# Reading an interface through mutations: a minibinder for RimI

An arginine projects from a helix of the Microbacteriaceae ribosomal protein S18 acetylase RimI and meets an 85-residue minibinder in several ways at once. It packs against a binder leucine, hydrogen-bonds to a serine and pairs with an aspartate. All structures and binding effects described here come from computation, not from experiment.

Target sequence: MPRPGLVIRTTREDDWRAMRELRLEMLRDTPIAFGDTLERALGYGETEWRIRARRGEANEQTLIVAIDGDRWVGTMGCYVPDLSTGPLLVGVYVSPDRRGEQAGVTRALLTEIERWAGERSDRLRLEVHEDNPRARRFYEKLGFAYTGHSRPYELEPGGLELEMEKRLR

Starting binder sequence: MELTNDEVLERVLAAMRDLGIDPNDSMLASDAGPDPADPDDDALVFRVFGISPDDPAFQELARRLREELGFEFEADNGPRFVRRR

This is the structural model for those sequences.
């Protein structure tokens, strides 16, 4: 049962401070899994954080946040890099102390992403590092399956980013 | 004199607005998930959505970002603008 007071919504530009707090948490918790570092993020200015936060106000992308009370406890984003391949799920994070309720928070976020993506395509895609078995099992449980496509992970020689997809219709 | 990342980004957003391209349809590449941007590289990487590269407004945006701010357009790892400093 979801906790009372859990809010799922798109982000807005004025959320930039809360966005910063959650992004720094993400980078402390999983420093290799995203294309950024904690040190770099600590140096970002207000304009950069506002750009990140207003993604939820866009037409061609979305960014969804899960809020428990006043605290941001999870996020997911989506955009369409290429019409032929379709919507790509990105920026998936749920705070460790809310992962025990993960079926509630994660499912609520993914439901909104699938709604957004389903308006645009019959599938939703993601990429996951081959050496991240926790994330790979997590996405399999959410209904994603491997497509057989992969690409090199440029920050670490010999690593692969594996493509997974979920049919929405 | 050297511009800060915020000053560069403010100019990018202004250029998009001038050309009728919605600034909300943009993303810093580090937000795109497993984007191969080097975390030790002090580069500013920026994506623009919802507009074809063949659109004259996009071509003019790319020209201004290149000539005025030093961005290069890269297609190989997903379309993006990269400025290194």
């Amino acid at each position: 049962m979801p906790r009372p007071g859990l809010v799922i919504r798109t982000t807005r530009e004025d959320d930039w401070r809360a966005m910063r707090e959650l992004r720094l948490e993400m980078l402390r918790d999983t420093p290799i899994a995203f294309g950024d570092t904690l040190e770099r993020a600590l140096g970002y200015g207000e304009t950069e954080w506002r750009i990140r936060a207003r993604r939820g106000e866009a037409n061609e992308q979305t960014l969804i946040v899960a809020i428990d009370g006043d605290r941001w406890v999870g996020t997911m984003g989506c955009y369409v890099p290429d019409l032929s391949t379709g919507p790509l799920l990105v920026g998936v994070y749920v705070s460790p102390d809310r992962r025990g309720e993960q079926a509630g928070v994660t499912r609520a976020l993914l439901t909104e992403i699938e709604r957004w993506a389903g308006e645009r395509s019959d599938r939703l895609r993601l990429e996951v590092h081959e050496d991240n078995p926790r994330a790979r099992r997590f996405y399999e449980k959410l209904g994603f399956a491997y497509t057989g496509h992969s690409r090199p992970y440029e920050l670490e020689p010999g690593g692969l980013e594996l493509e997974m997809e979920k049919r929405l219709r | 004199m050297e511009l800060t990342n915020d000053e560069v980004l403010e100019r990018v957003l202004a250029a998009m607005r001038d050309l009728g391209i919605d600034p909300n349809d943009s993303m810093l590449a580090s937000d795109a998930g497993p984007d191969p941007a080097d975390p030790d590289d002090d580069a500013l990487v920026f994506r623009v959505f919802g507009i074809s590269p063949d659109d004259p407004a996009f071509q003019e945006l790319a020209r201004r970002l290149r000539e005025e701010l030093g961005f290069e357009f890269e297609a190989d790892n997903g379309p993006r603008f990269v400025r290194r400093r």

That arginine is the target's Arg52, which forms a basic patch with Arg23 and Arg55. Nearby, the binder's first helix lies against target Thr47, Glu48 and Ile51, and its first strand reaches target Gln61 and Tyr79. Each mutant is made from the best design so far and compared with it.

## 1. M27L, P36S and D41P

Together, M27L, P36S and D41P are predicted to strengthen binding. Leu27 rests against target Arg55 and Tyr79, as the methionine does. Ser36 gives up the proline's contact with target Glu154, while position 41 only grazes target Arg40 either way. New hydrogen bonds join binder Asn24 to target Arg54 and the binder's Ala32 backbone to Tyr79. This mutant cannot tell us which mutation helps, and all three are carried forward.

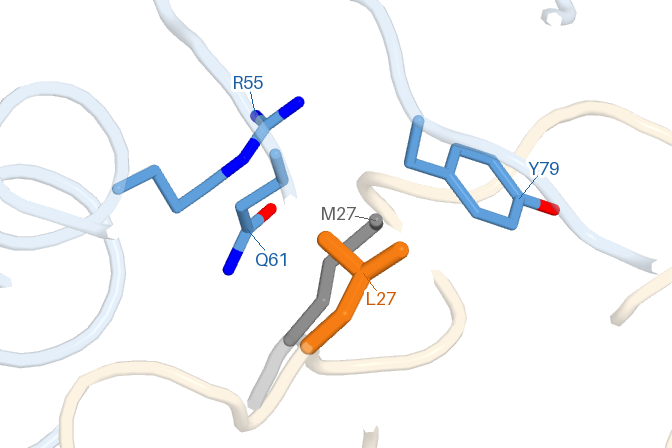
M27L beside target Arg55, Gln61 and Tyr79, with the old side chain in gray, the new one in orange and target residues in blue. Here and below, any dashes link polar atoms that lie close in one sampled model; the text counts only contacts that most of the models share.

## 2. L27F

L27F is predicted to weaken binding. The phenylalanine leaves the leucine's place on target Arg55 and Tyr79 for target Ile51. The binder shifts, and its Leu28 takes up the vacated contacts. The rigid ring probably fits this spot less well, so Leu27 stays.

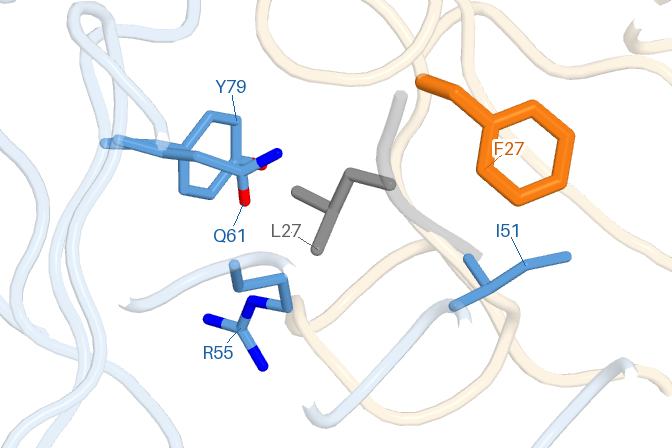
L27F with target Ile51, Arg55, Gln61 and Tyr79.

## 3. N24V, S26T and L27F

Combining N24V, S26T and L27F gives a predicted loss. Val24 cannot make the asparagine's hydrogen bond to target Arg54, and position 26 loses its backbone bond to target Gln61. The binder again shifts, with Phe27 on target Ile51. Since L27F is unfavorable alone, the other two mutations cannot be judged here.

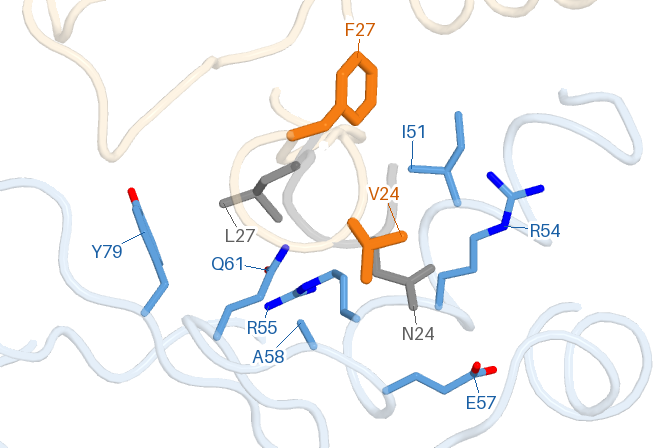
N24V and L27F among target Ile51, Arg54, Arg55, Ala58, Gln61 and Tyr79.

## 4. N5Y, L13R and P34I

The mutant carrying N5Y, L13R and P34I is predicted to bind far more weakly. Arg13 still touches target Ile51 but brings a positive charge close to target Arg54. Ile34 loses the proline's packing on target Tyr153 and Glu161. Either cost could outweigh the new contacts of Tyr5 with target Tyr44 and Glu48.

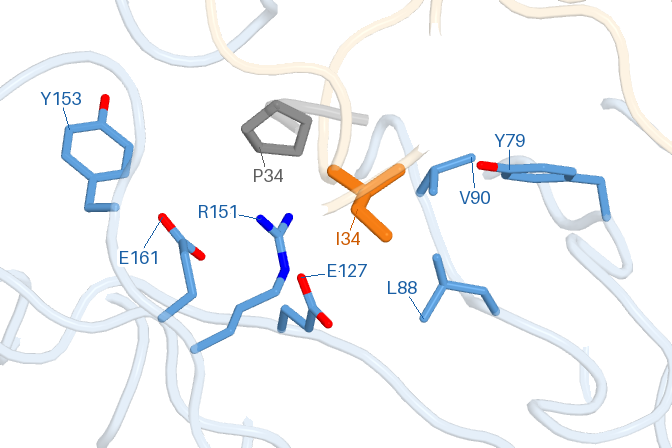
P34I near target Glu127, Arg151, Tyr153 and Glu161.

## 5. E10M, N24E and L28P

E10M, N24E and L28P bring a large predicted loss. The binder cannot be placed reliably, so only the old contacts offer clues: Glu10 bonds to target Thr47, Asn24 bonds to target Arg54, and Leu28 lies against target Glu48, Ile51 and Arg52. Proline lacks a backbone NH and may distort the strand, though its effect is not isolated.

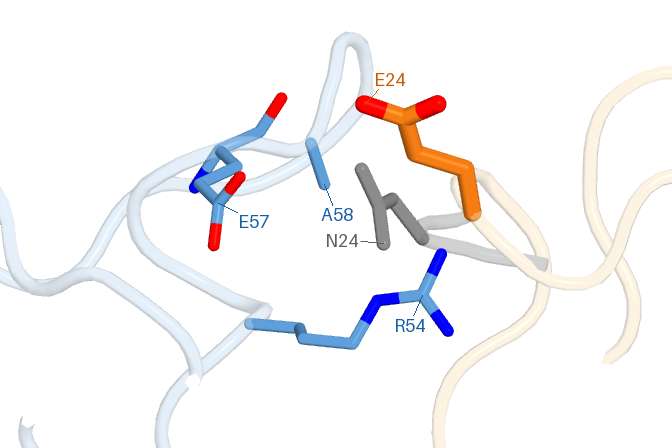
N24E with target Arg54, Glu57 and Ala58.

## 6. L27M

The reversion L27M is predicted to be neutral. Methionine keeps the contact with target Tyr79 but not the one with target Arg55. Either aliphatic side chain seems acceptable, which suggests that the first mutant's gain owes more to P36S, D41P or both. Leu27 is retained.

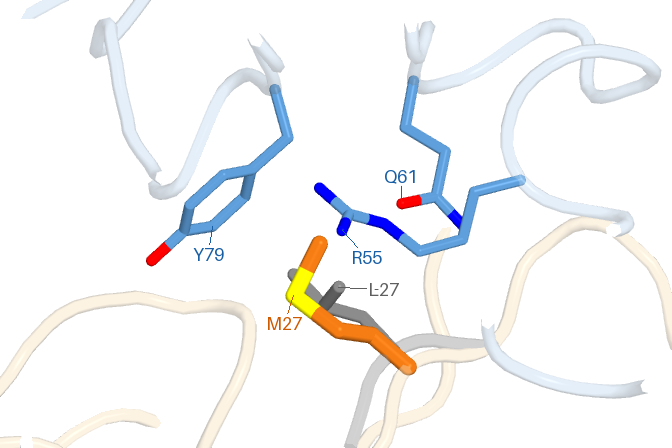
L27M beside target Arg55, Gln61 and Tyr79.

## 7. L9V

L9V is predicted to be strongly deleterious. Leucine reaches from the binder's first helix to target Glu48 and Ile51, whereas valine touches target Thr47 and Ile51. Valine is shorter, and its branch next to the backbone suits helices less well. Poorer packing or a less stable helix could explain why such a conservative mutation costs so much.

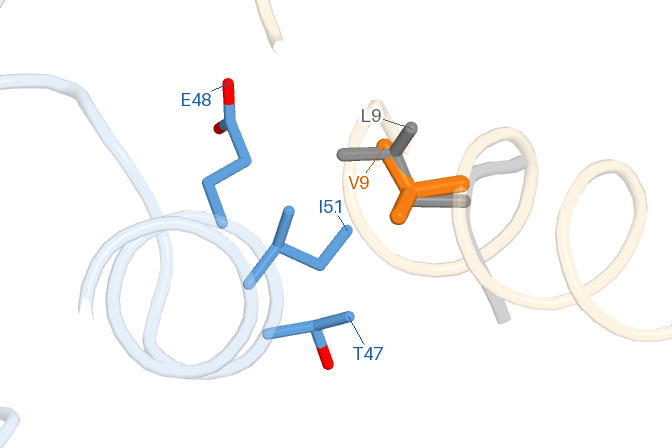
L9V against target Thr47, Glu48 and Ile51.

## 8. L13E, L28I and G50Y

With L13E, L28I and G50Y, the design is predicted to bind more weakly. Glu13 gains a salt bridge to target Arg54, and Tyr50 bonds to the target backbone at Glu60 and Val80. However, Ile28 loses the leucine's hold on target Glu48, Ile51 and Arg52, and the binder moves. The new polar contacts apparently do not make up for the disturbed packing.

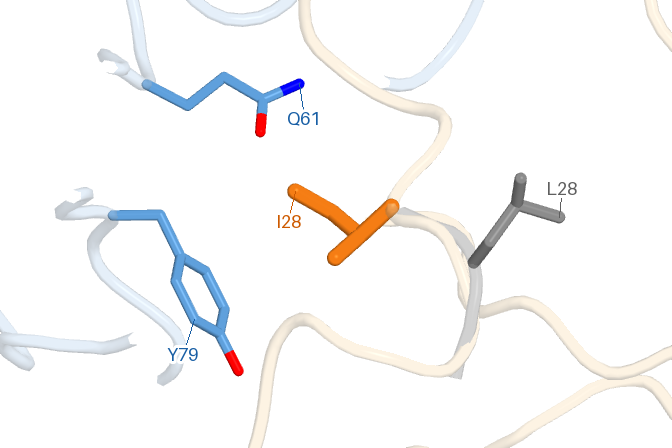
L28I near target Gln61 and Tyr79, with the old binder laid onto the new pose.

## 9. G33L

G33L leaves predicted binding about the same. Glycine only brushes target Val90, while leucine settles against target Leu88 and Glu127. Next door, the binder's Ala32 loses its backbone bond to target Tyr79, so the effects may cancel. Gly33 stays.

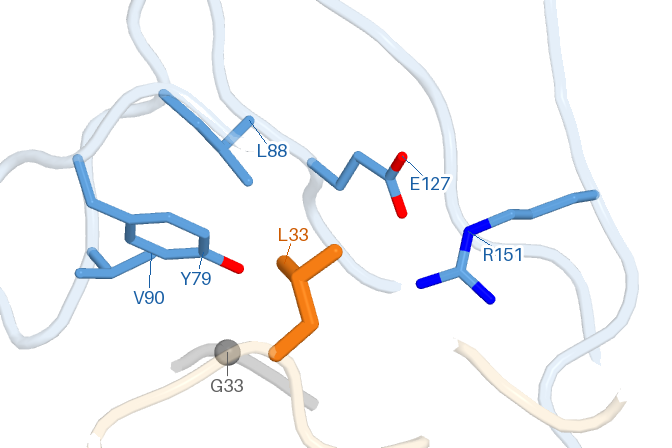
G33L among target Tyr79, Leu88, Val90 and Glu127.

## 10. S30Y, P34F and P41G

S30Y, P34F and P41G are predicted to weaken binding greatly. The small Ser30 touches target Asp36 and hydrogen-bonds with target Arg23 and Arg52. Of those partners, Tyr30 keeps only Arg52. Position 34 moves from target Tyr153 and Glu161 to target Glu48 as the binder repositions, while position 41 remains marginal. The loop probably cannot hold both rings in its original placement.

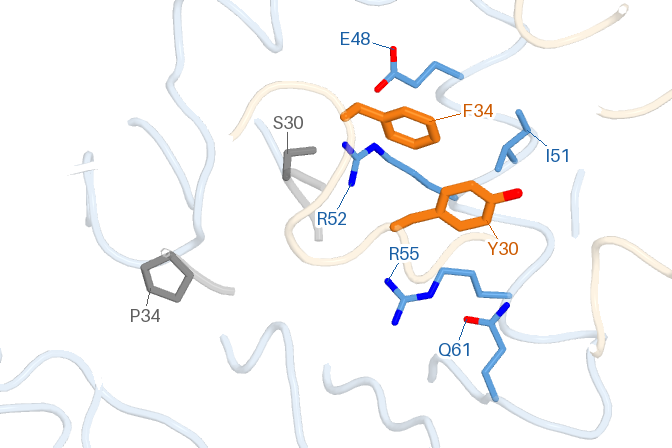
S30Y and P34F with target Glu48, Ile51 and Arg52, the old binder superimposed on the new pose.

## 11. E10D, N24S and S30F

The set E10D, N24S and S30F is predicted to be deleterious. Asp10 keeps the hydrogen bond to target Thr47 without the packing, and Ser24 scarcely reaches target Arg54 and Ala58. Phe30 loses contact with target Arg23 and Asp36. This resembles the tyrosine mutant and hints that position 30 should be small, although neither ring is tested alone.

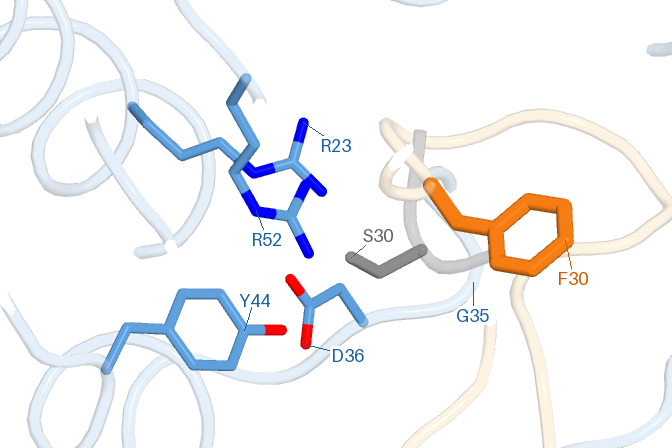
S30F beside target Arg23, Asp36 and Arg52.

## 12. N5Y, D6Q and D31S

N5Y, D6Q and D31S produce a large predicted loss. Asp6 hydrogen-bonds to the target backbone at Glu46, Thr47 and Glu48, the start of a helix, where exposed NH groups welcome a carboxylate. Gln6 bonds only to Thr47. Ser31 replaces the aspartate's salt bridges to the target's basic patch with hydrogen bonds to Arg52 and Arg55. Tyr5 makes little contact, so the missing aspartates are the likelier causes.

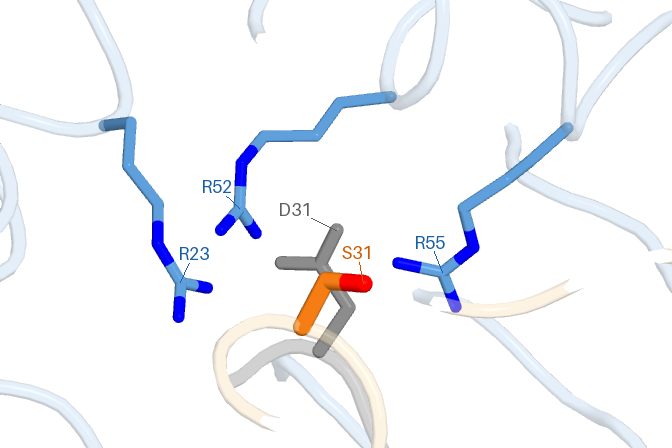
D31S facing target Arg23, Arg52 and Arg55.

## 13. F49L

F49L is predicted to be beneficial. Leucine preserves the packing on target Glu60 and Tyr79 and adds target Gln61, although binder Asn24 loses its hydrogen bond to target Arg54. The smaller, nonplanar side chain may follow this surface better than a flat ring. Leu49 becomes part of the best design so far.

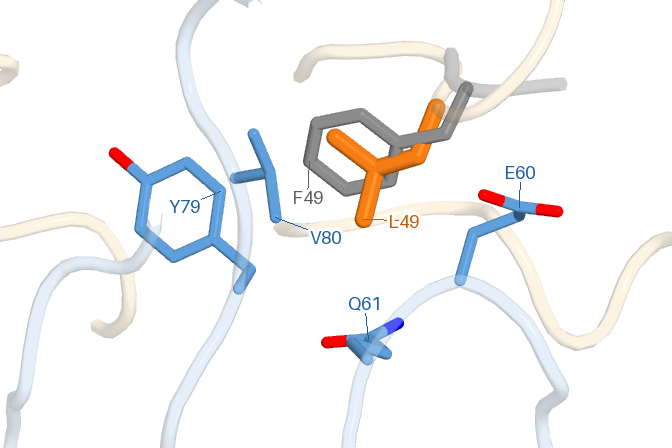
F49L with target Glu60, Gln61, Tyr79 and Val80.

## 14. E10S, N24Y and A37Y

The mutant with E10S, N24Y and A37Y is predicted to bind much more weakly. Ser10 loses the hydrogen bond to target Thr47. Tyr24 keeps target Arg54 but lets go of Glu57, Ala58 and Gln61. Position 37 trades target Leu155 for Phe34, Gly35, Tyr153 and Glu154, yet the binder shifts and its Leu27 leaves target Arg55. Broader contact in one loop seems to be poor compensation for these losses.

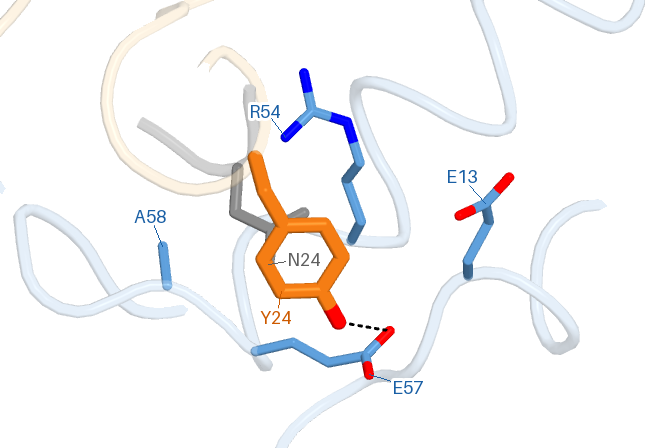
N24Y near target Arg54, Glu57 and Ala58.

## 15. N24R, S26L and D35S

N24R, S26L and D35S yield a predicted gain. Arg24 retains the asparagine's contacts and adds a hydrogen bond to the backbone of target Glu57. Leu26 keeps the serine's backbone bond to target Gln61. Ser35 gives up a salt bridge to target Arg151, but replaces a like-charge approach to target Glu127 with hydrogen bonds. Relieved repulsion and the longer reach of Arg24 are both plausible contributors. All three mutations are carried forward.

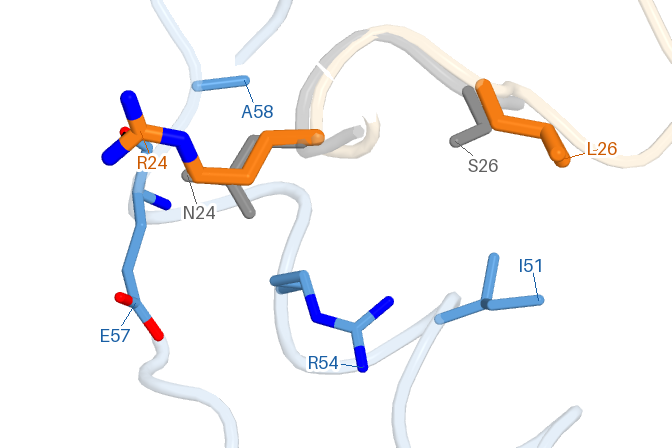
N24R and S26L with target Ile51, Arg54, Glu57 and Ala58.

## 16. D6N, D31G and L49F

D6N, D31G and L49F are predicted to weaken binding. Asn6, similar in shape to aspartate but uncharged, bonds to target Thr47 and no longer to the backbone of Glu46 and Glu48. Gly31 has no side chain to pair with the target's arginines, and Phe49 loses target Gln61. Because L49F undoes an earlier predicted gain, the aspartates' share of the loss is uncertain. None of these mutations is kept.

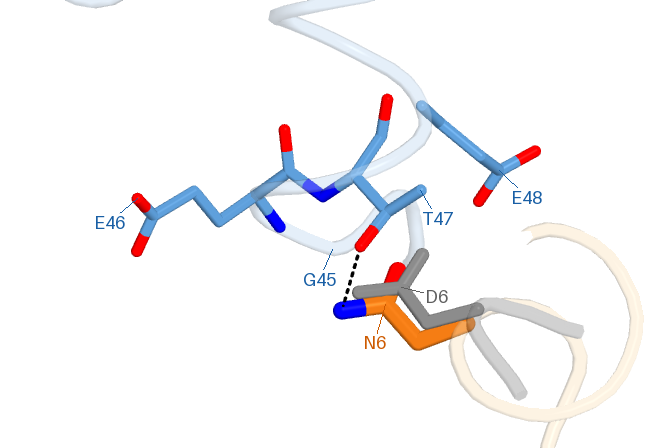
D6N beside target Gly45, Glu46, Thr47 and Glu48.

## What the predictions favor against RimI

The best design overall is mutant 15, which carries N24R, S26L, M27L, D35S, P36S, D41P and F49L. It is predicted to bind far more tightly than the starting binder, and its interface is modelled with confidence.

Final binder sequence: MELTNDEVLERVLAAMRDLGIDPRDLLLASDAGPSSADPDPDALVFRVLGISPDDPAFQELARRLREELGFEFEADNGPRFVRRR

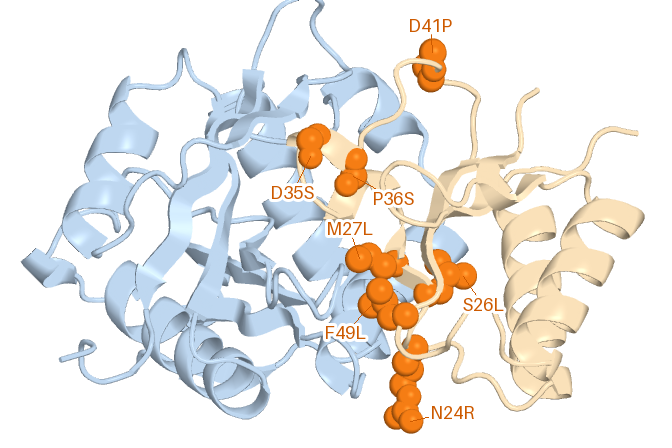
The final complex, with the target in pale blue, the binder in pale orange and side chains that differ from the start as orange spheres.

The predictions favor well-fitted aliphatic side chains against the target's Ile51, Arg55 and Tyr79. Single mutations give the clearest evidence: leucine is preferred to valine at binder position 9 and to phenylalanine at 27 and 49, with methionine also acceptable at 27. Binder Leu13 and Leu28 complete this packing, though they are changed only alongside other residues.

The polar preferences also rest on combined mutations and are less certain. They point to binder Asp6 at the start of the target helix, Glu10 at target Thr47, and Asp31 in the basic patch with a small Ser30 beside it. In the binder's loops, the favored arrangement has Arg24 reaching the backbone of target Glu57, Pro34 against target Tyr153, and an uncharged Ser35 next to target Glu127.

The predictions argue against shortening binder Leu9, placing aromatic rings at 27 or 30, removing the carboxylates at 6 and 31, and putting a positive charge at 13. They favor additions that preserve the binder's placement, since every mutant that shifts it is predicted to bind more weakly, whatever new contacts it makes.